# An antibody Fv against a MoaD/ThiS family protein

The binder covers a surface made of a small hydrophobic patch, a loop rich in aspartate and a C-terminal tail ending in two glycines. This surface belongs to a MoaD/ThiS family protein from Pseudomonadota. All structures and binding outcomes here are computed, and none is measured.

Target sequence: MNDATATDNNVTISIRLFGAFRQFGDDSTVTVTLPGNAQVRDVREALKAHYAGDDNALALLKASAFATDQAVLDDDDSLPEGEPLSILPPVCGG

Starting Fv: VH: DVKLVESGGGLVKLGGSLKLSCAASGFTFGPIYESWVRQTPEKRLELVATIIVIINSKYHPDTMKGRFTISRDNAKNTLYLQMSSLKSEDTALYYCARSSYPGVSRLEYWGQGTTLTVSS VL: DVVMTQTPLSLPVSLGDPASISCRSSQSLVDKNARNKLHWYLQKPGQSPKLLIYKISNRASGVPDKFSGSGSGTDFTLKISRVEAEDQGVYFCSQSLELSITFGGGTKLEIK

This is the structural model for those sequences.
């Protein structure tokens, strides 16, 4: 659930986990708190803090993309309003 | 070297069916995002279908809906386009294309294309 | 869908001269969220399209600095500072705001 209603406060953002990310815990989502004007790169940084100490999760995070059901996002994109956000690890293969 | 190689094109009668394949090799990781893009005889580029691979989110333009289906076999690293109810305007060169990390919102890699000709 | 309109459709240029190609979208591609999903591709004769410029102004890997992109809102421009024979081909603009990617009609650049 992505609920960005803040004016000058933080907002809480829920990230749906896919693929190998579901193996680092029991949760299907991770919740992070970010400034109201955050970009996708800020989500990646918050997830680095969330996965601190887990080298496998941090490596996977570095190689992963973010998306909504309607678009794939770059790190310098603003966060979507009212749409679920997903982290997409790469599929292994050459 | 990374490669995308389309195959399965040919001559098909009106109303017929055909399945295109796109085999990928040389990539360290699989795609986040893959598309079929066709080039008409007039040289225009048109999106045919797109997939966000991990979440299996698919898009087909209205002109393709019900007739074309994108799919992927991740174990084979192969993208497919199932086409049915073919019309003369479907005659085109069909490319597969994919995004690569970190620029995941754009089509950075393209194959050589495979030609579909629809005849009466 | 977002309609992309390119001008000119045909662009004959003398060797060494600059070239400019325009692309107009039917809706804004540069919104408050900085989603600048306007790209340029070059298709050289007998080849597949190749990414040239992404997100308005960023050159793809290996693209020389004679290519530059600019624009905002609905109006975008690709410039080539000095045209060489190897720059001949068809240039396409494209938007990728969502999964419904669309392309301009193309601009054929030829040395006259």
């Amino acid at each position: 659930m992505n609920d960005a209603t803040a004016t000058d406060n933080n907002v809480t953002i829920s990230i749906r986990l896919f693929g190998a990310f579901r193996q680092f815990g029991d949760d299907s989502t991770v919740t992070v708190t970010l400034p109201g004007n955050a970009q996708v790169r800020d989500v990646r940084e918050a997830l680095k803090a969330h996965y601190a100490g887990d080298d496998n999760a941090l490596a996977l995070l570095k190689a992963s993309a973010f998306a909504t059901d309607q678009a794939v996002l770059d790190d310098d994109d603003s966060l979507p309003e009212g749409e679920p956000l997903s982290i997409l690890p790469p599929v292994c293969g050459g | 070297d990374v490669k995308l190689v389309e195959s399965g094109g040919g001559l098909v009668k009106l109303g017929g069916s055909l399945k295109l394949s796109c085999a990928a090799s040389g990539f360290t990781f699989g795609p986040i995002y893959e598309s079929w893009v066709r080039q008409t005889p007039e040289k225009r580029l048109e999106l045919v279908a797109t997939i966000i691979v991990i979440i299996n989110s698919k898009y087909h333009p209205d002109t393709m809906k019900g007739r074309f289906t994108i799919s992927r076999d991740n174990a084979k690293n192969t993208l497919y386009l199932q086409m049915s109810s073919l019309k003369s305007e479907d005659t085109a060169l069909y490319y597969c294309a994919r995004s690569s990390y970190p620029g995941v919102s754009r089509l950075e890699y393209w194959g050589q294309g495979t030609t579909l000709t629809v005849s009466s | 869908d977002v309609v992309m309109t390119q001008t000119p459709l045909s662009l004959p240029v003398s060797l060494g001269d600059p070239a400019s190609i325009s692309c107009r979208s039917s809706q804004s591609l540069v919104d408050k969220n900085a989603r600048n999903k306007l790209h340029w591709y070059l298709q050289k004769p007998g080849q597949s399209p190749k990414l040239l410029i992404y997100k308005i102004s960023n050159r793809a890997s290996g693209v020389p600095d004679k290519f530059s992109g600019s624009g905002s809102g609905t109006d975008f421009t690709l410039k080539i500072s000095r045209v060489e024979a190897e720059d001949q081909g068809v240039y396409f603009c494209s938007q990728s705001l969502e999964l419904s990617i669309t392309f301009g009609g193309g601009t054929k650049l030829e040395i006259k």

Numbering is sequential along each chain and follows no antibody scheme. Binder residues are marked VH or VL, and unmarked residues are the target's.

In the starting model, CDR-H1 follows the tail, CDR-H2 lies against F18 and L88, and VH I32, Y33, I52 and V104 gather around V72. VH R106, VL K37 and VL K55 form salt bridges with the aspartate loop. Each trial modifies the running best and is compared with it.

## The CDR3 loops and the target's tail

Variant VH P102G + VL E98K is predicted to be affinity-enhancing. VH P102 only grazes D74, and glycine makes no lasting contact. VL E98 packs against Q70, whereas lysine merely brushes Q70 and A71. VH Y101 gains P90, and VH V104 loses A65. Direct contacts explain little, although a freer CDR-H3 or a more positive charge near this acidic surface could help. Both replacements are carried forward.

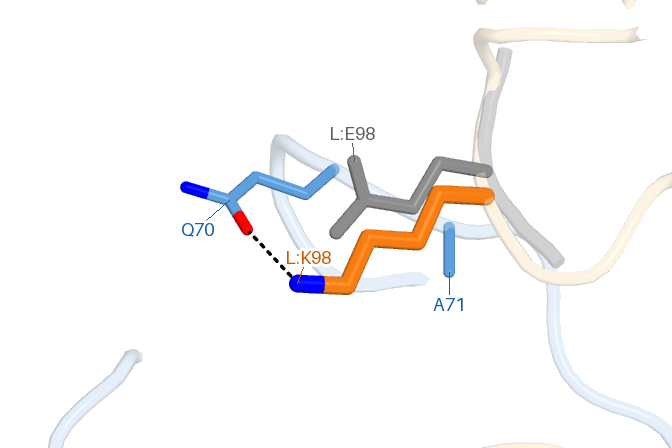
VL E98K beside Q70 and A71, with the old side chain gray, the new one orange and target residues blue. The close-ups each come from a single predicted structure, whose polar contacts are dashed; only those that persist from model to model count as bonds in the text.

For VH G30S + VH S57Q, the predicted binding verdict is steady. VH S30 keeps the glycine's backbone hydrogen bonds to V91 and G93 and adds a side-chain bond to G93. VH Q57 still packs on D69 but lacks the serine's bond to its backbone, and VH F27 loses its bond to G94. Gains and losses may cancel, and the running best stands.

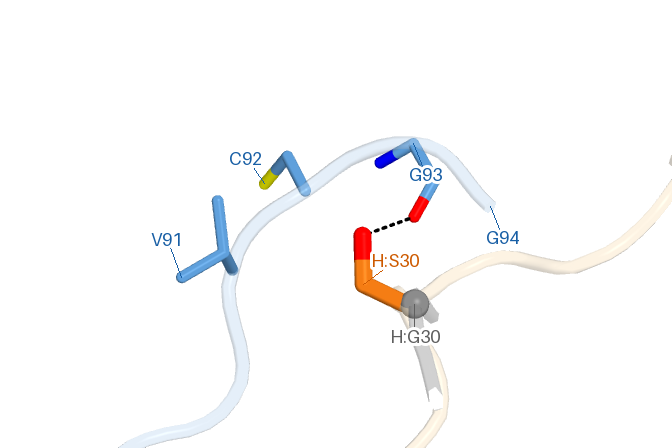
VH G30S beside tail residues V91 to G94.

With VH G30N + VH R98K, predicted affinity decreases. VH N30 keeps the backbone bond to V91 but not to G93. Lysine lacks the broad, hydrogen-bonding guanidinium of VH R98 and loses its bond to G94. VH F27 and N77 also release G94, so a looser hold on the tail is a plausible cause.

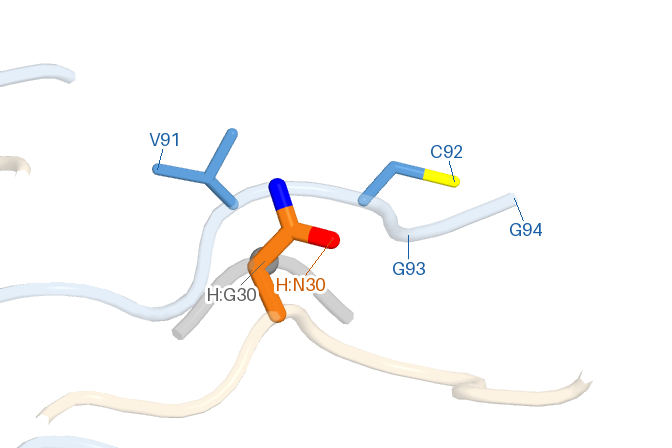
VH G30N beside tail residues V91 to G94.

## CDR-H2 and the neighbouring loops

The change VH S57Q + VL S96D is computed to be strongly destabilizing for binding. VH Q57 now misses D69 altogether, VH I54 leaves F18, and VH F27 and T28 lose backbone bonds to the tail. Neither residue at VL 96 has a stable target contact. Since VH S57Q was tolerated earlier, the aspartate is the likelier cause, perhaps through its negative charge or an effect on loop shape.

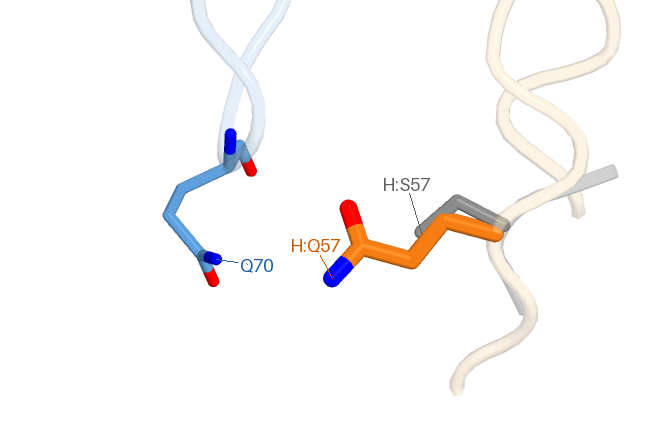
VH S57Q near Q70, with the old binder superposed on the new pose.

VH I52L + VH I54V + VH S57M is a predicted loser by a wide margin. VH L52 retains V72, but the shorter VH V54 trades F18, L88 and P89 for P90 and V91, and VH M57 loses D69. The pose shifts, bringing CDR-H1 against A63, S64 and A65 at the cost of bonds to G93 and G94. The original CDR-H2 side chains may help hold the binder in register.

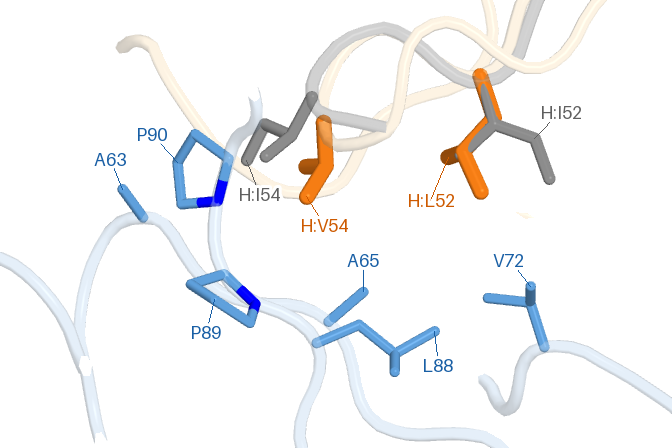
VH I54V and VH I52L with A63, A65, V72 and L88 to P90, the old binder superposed on the new pose.

VH F27N + VL N33F is expected to bind far more poorly than the running best. VH F27 packs on G94 and bonds to its backbone, while the small, polar asparagine does neither. VH G30 and N77 also lose tail bonds. VL F33 adds Q70 to the existing P80 contact, which apparently does not compensate.

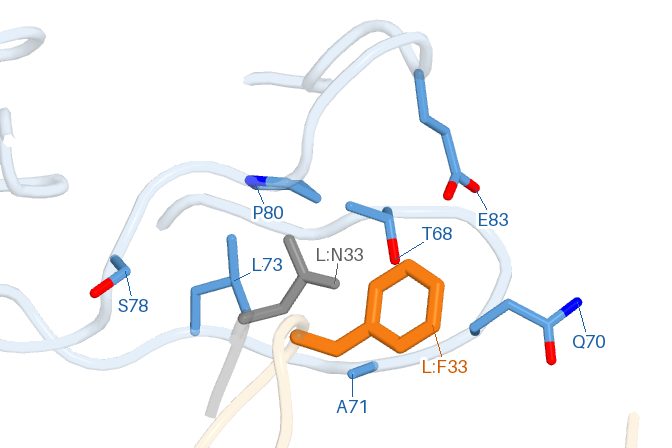
VL N33F among T68, Q70, A71, L73, S78, P80 and E83.

Variant VH F29L + VH I54F + VH I55H is predicted to be sharply affinity-lowering. VH L29 keeps P90. VH F54 keeps F18 and P89 but exchanges L88 for G19, and VH H55 adds D69 and L88 to its F18 contact. Meanwhile VH I32 leaves V72, and VH T28 and R98 lose tail bonds. The two rings may be too bulky to fit without displacing other contacts.

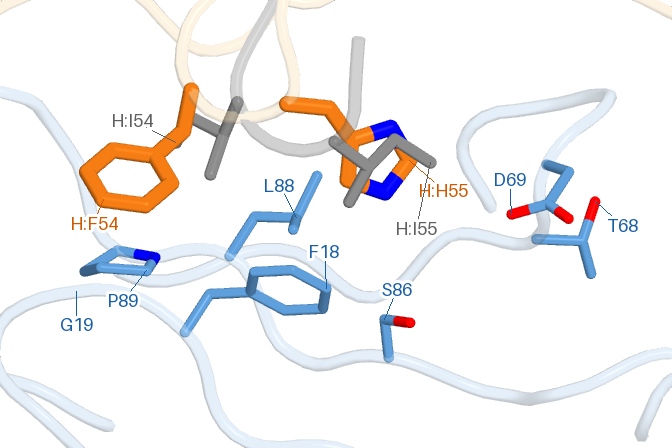
VH I55H and VH I54F with F18, G19, T68, D69, S86, L88 and P89.

## The hydrophobic patch and its rim

For VH Y101R + VL K98R, the predicted binding verdict is worsened. VH Y101 packs on P90 and hydrogen-bonds to the L88 backbone, whereas arginine only skims K62 and A63. VL R98 packs on Q70, but two tail bonds and the VH I32 contact with V72 disappear. A ring with a hydroxyl probably suits this mostly nonpolar spot better than a flexible cation.

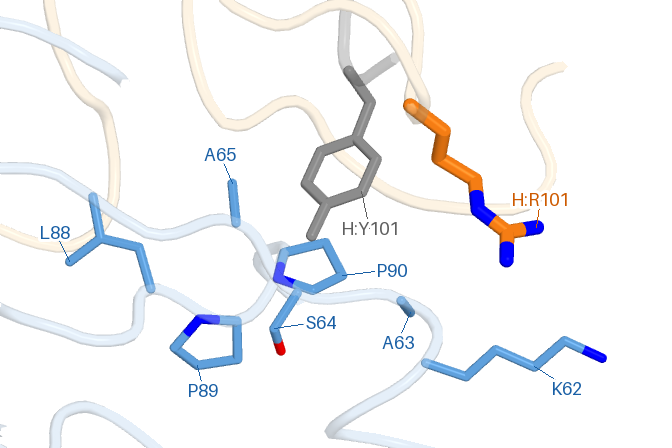
VH Y101R with K62 to A65 and L88 to P90.

With VH Y33L + VH S57Q, predicted affinity increases. Leucine packs on V72 as tyrosine did, VH Q57 keeps only the packing on D69, and VH Y101 gains A65. Because VH S57Q brought no gain in earlier pairings, the smaller side chain at VH 33 is the likelier contributor, though it is not tested alone. Both replacements join the running best.

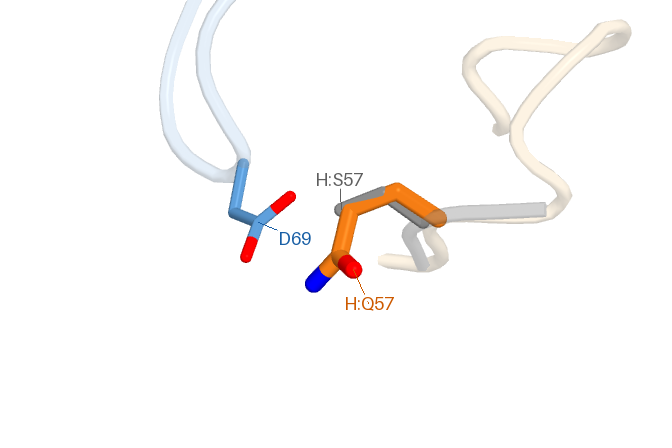
VH S57Q beside D69.

The change VH F27Y + VH I54L is computed to be strongly destabilizing for binding. Tyrosine loses the phenylalanine's packing on G94, and VH G30, N77 and R98 lose tail contacts too. VH L54 keeps L88 and P89 but swaps F18 for V91. A new salt bridge from VL K32 to E81 does not rescue the design. Both replacements are conservative, which suggests that exact shape matters at one or both sites.

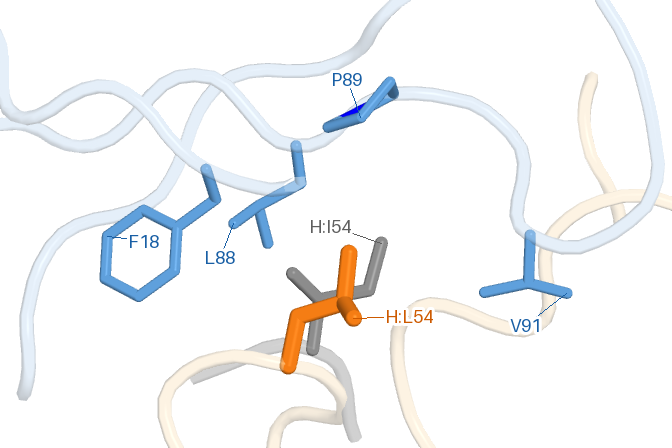
VH I54L with F18, L88, P89 and V91.

VL N33G + VL L99G is a heavy loser for predicted binding. VL G33 gains a backbone bond to S78, which asparagine scarcely touched. VL G99 loses both the leucine's packing on Q70 and its backbone bond there. The pose shifts, and VH I32 and L33 leave V72. The leucine may anchor this edge, and two glycines may leave the loops too flexible.

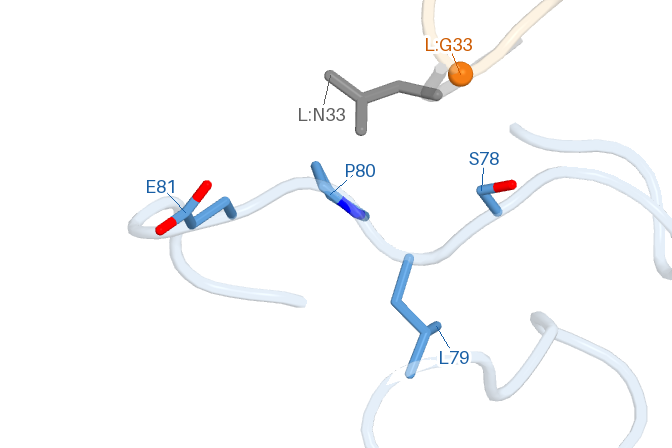
VL N33G beside S78, L79, P80 and E81.

## The aspartate loop

VH G30S + VH S99R + VL R35Y is expected to bind better than the running best. VH S99 has no lasting contact, but arginine packs on V72 and forms a salt bridge with D74. VL Y35 lies against D76 and D77, where arginine made only glancing contact with D77 and S78. VH S30 keeps the V91 bond but not the G93 bond, and VH L33 leaves V72. The new salt bridge is a plausible source of the gain, though it is not isolated. All three replacements are carried forward.

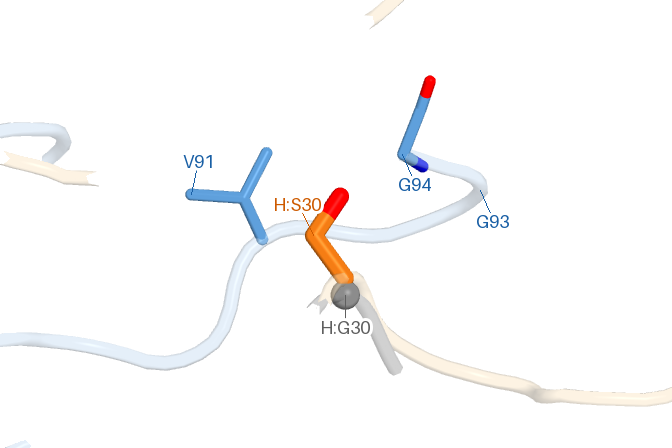
VH G30S beside V91, G93 and G94.

Variant VH S105A + VL Y35L is predicted to be affinity-preserving. Alanine removes the serine's hydrogen bond to D74, VL L35 only grazes D76, and VH R99 comes off V72. These contacts appear dispensable, perhaps because the salt bridges remain. The running best is unchanged.

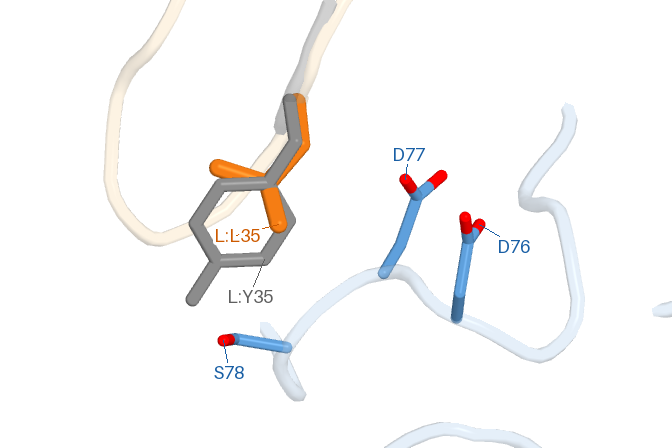
VL Y35L beside D76, D77 and S78.

For VH I32V + VL A34V + VL K55F, the predicted binding verdict is much worsened. The variant cannot be placed reliably on the target, so its contacts are unknown. In the running best, VH I32 packs on A65 and V72, VL A34 brushes D77, and VL K55 pairs with D74 and D76. Phenylalanine cannot form those salt bridges, making it a suspect, but either valine could contribute.

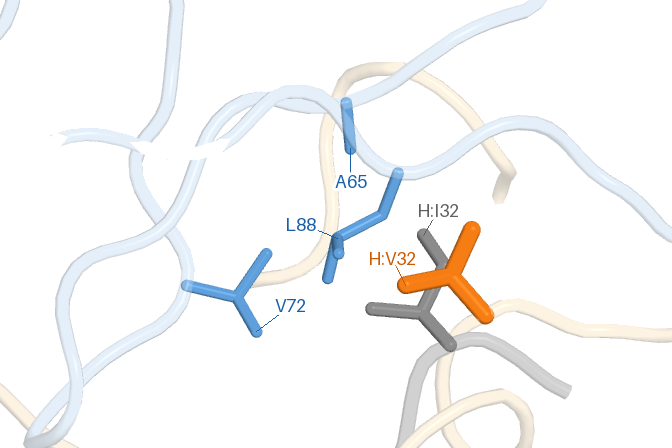
VH I32V with A65, V72 and L88.

With VL N33P + VL A34P, predicted affinity stays about level. VL P33 packs on S78, which asparagine only skimmed, and VL P34 touches D77 as lightly as alanine did. This peripheral stretch seems to tolerate a stiffer backbone without benefit, and the pair is not kept.

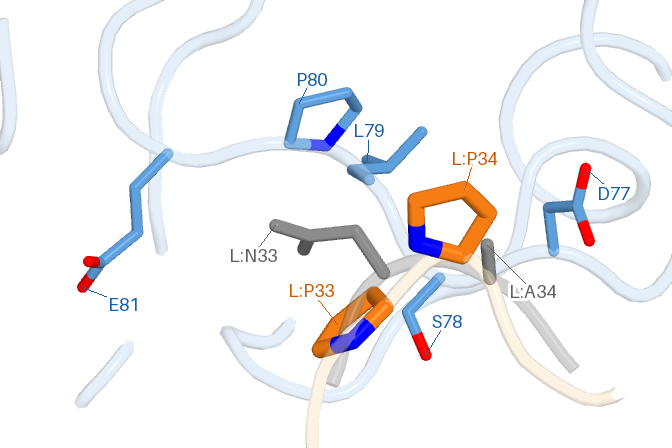
VL N33P and VL A34P beside D77 to E81.

## The assembled interface

The best design carries VH G30S + Y33L + S57Q + S99R + P102G and VL R35Y + E98K. It is predicted to bind far better than the starting Fv, and its interface is modelled with confidence.

Final Fv: VH: DVKLVESGGGLVKLGGSLKLSCAASGFTFSPILESWVRQTPEKRLELVATIIVIINQKYHPDTMKGRFTISRDNAKNTLYLQMSSLKSEDTALYYCARRSYGGVSRLEYWGQGTTLTVSS VL: DVVMTQTPLSLPVSLGDPASISCRSSQSLVDKNAYNKLHWYLQKPGQSPKLLIYKISNRASGVPDKFSGSGSGTDFTLKISRVEAEDQGVYFCSQSLKLSITFGGGTKLEIK

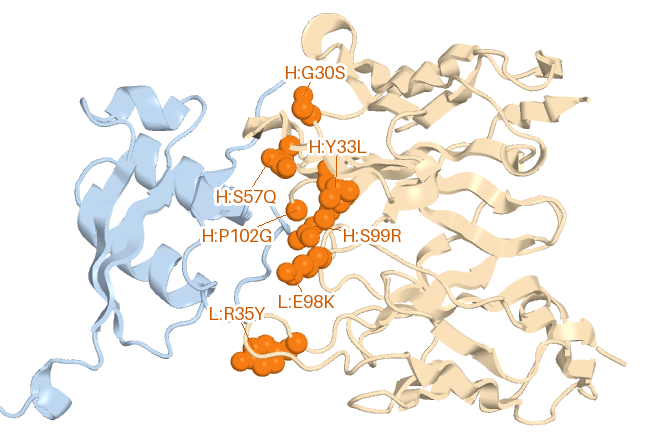
The final complex, with the target pale blue, the binder pale orange and side chains that differ from the start as orange spheres.

## What the target wants from a binder

The predictions favor positive charge at D74, D76 and D77, supplied by VH R99, VH R106, VL K37 and VL K55. On the hydrophobic patch they favor aliphatic side chains: VH I32 and I52 at V72, and VH I54 and I55 at F18. The tail is held by backbone bonds from VH T28 and a small residue at VH 30, with VH F29 and Y101 supplying aromatic packing and VH N77 meeting the terminal glycines. VL L99 holds the edge at Q70.

The predictions disfavor variants that replace VH F27, I54 or Y101, remove VL K55 or L99, or add an aspartate at VL 96. Each comes with other replacements, so individual blame remains an inference. VH 105 and VL 33 to 35 allow some variation, but new contacts at the rim are not predicted to make up for a looser hold on the tail or the hydrophobic patch.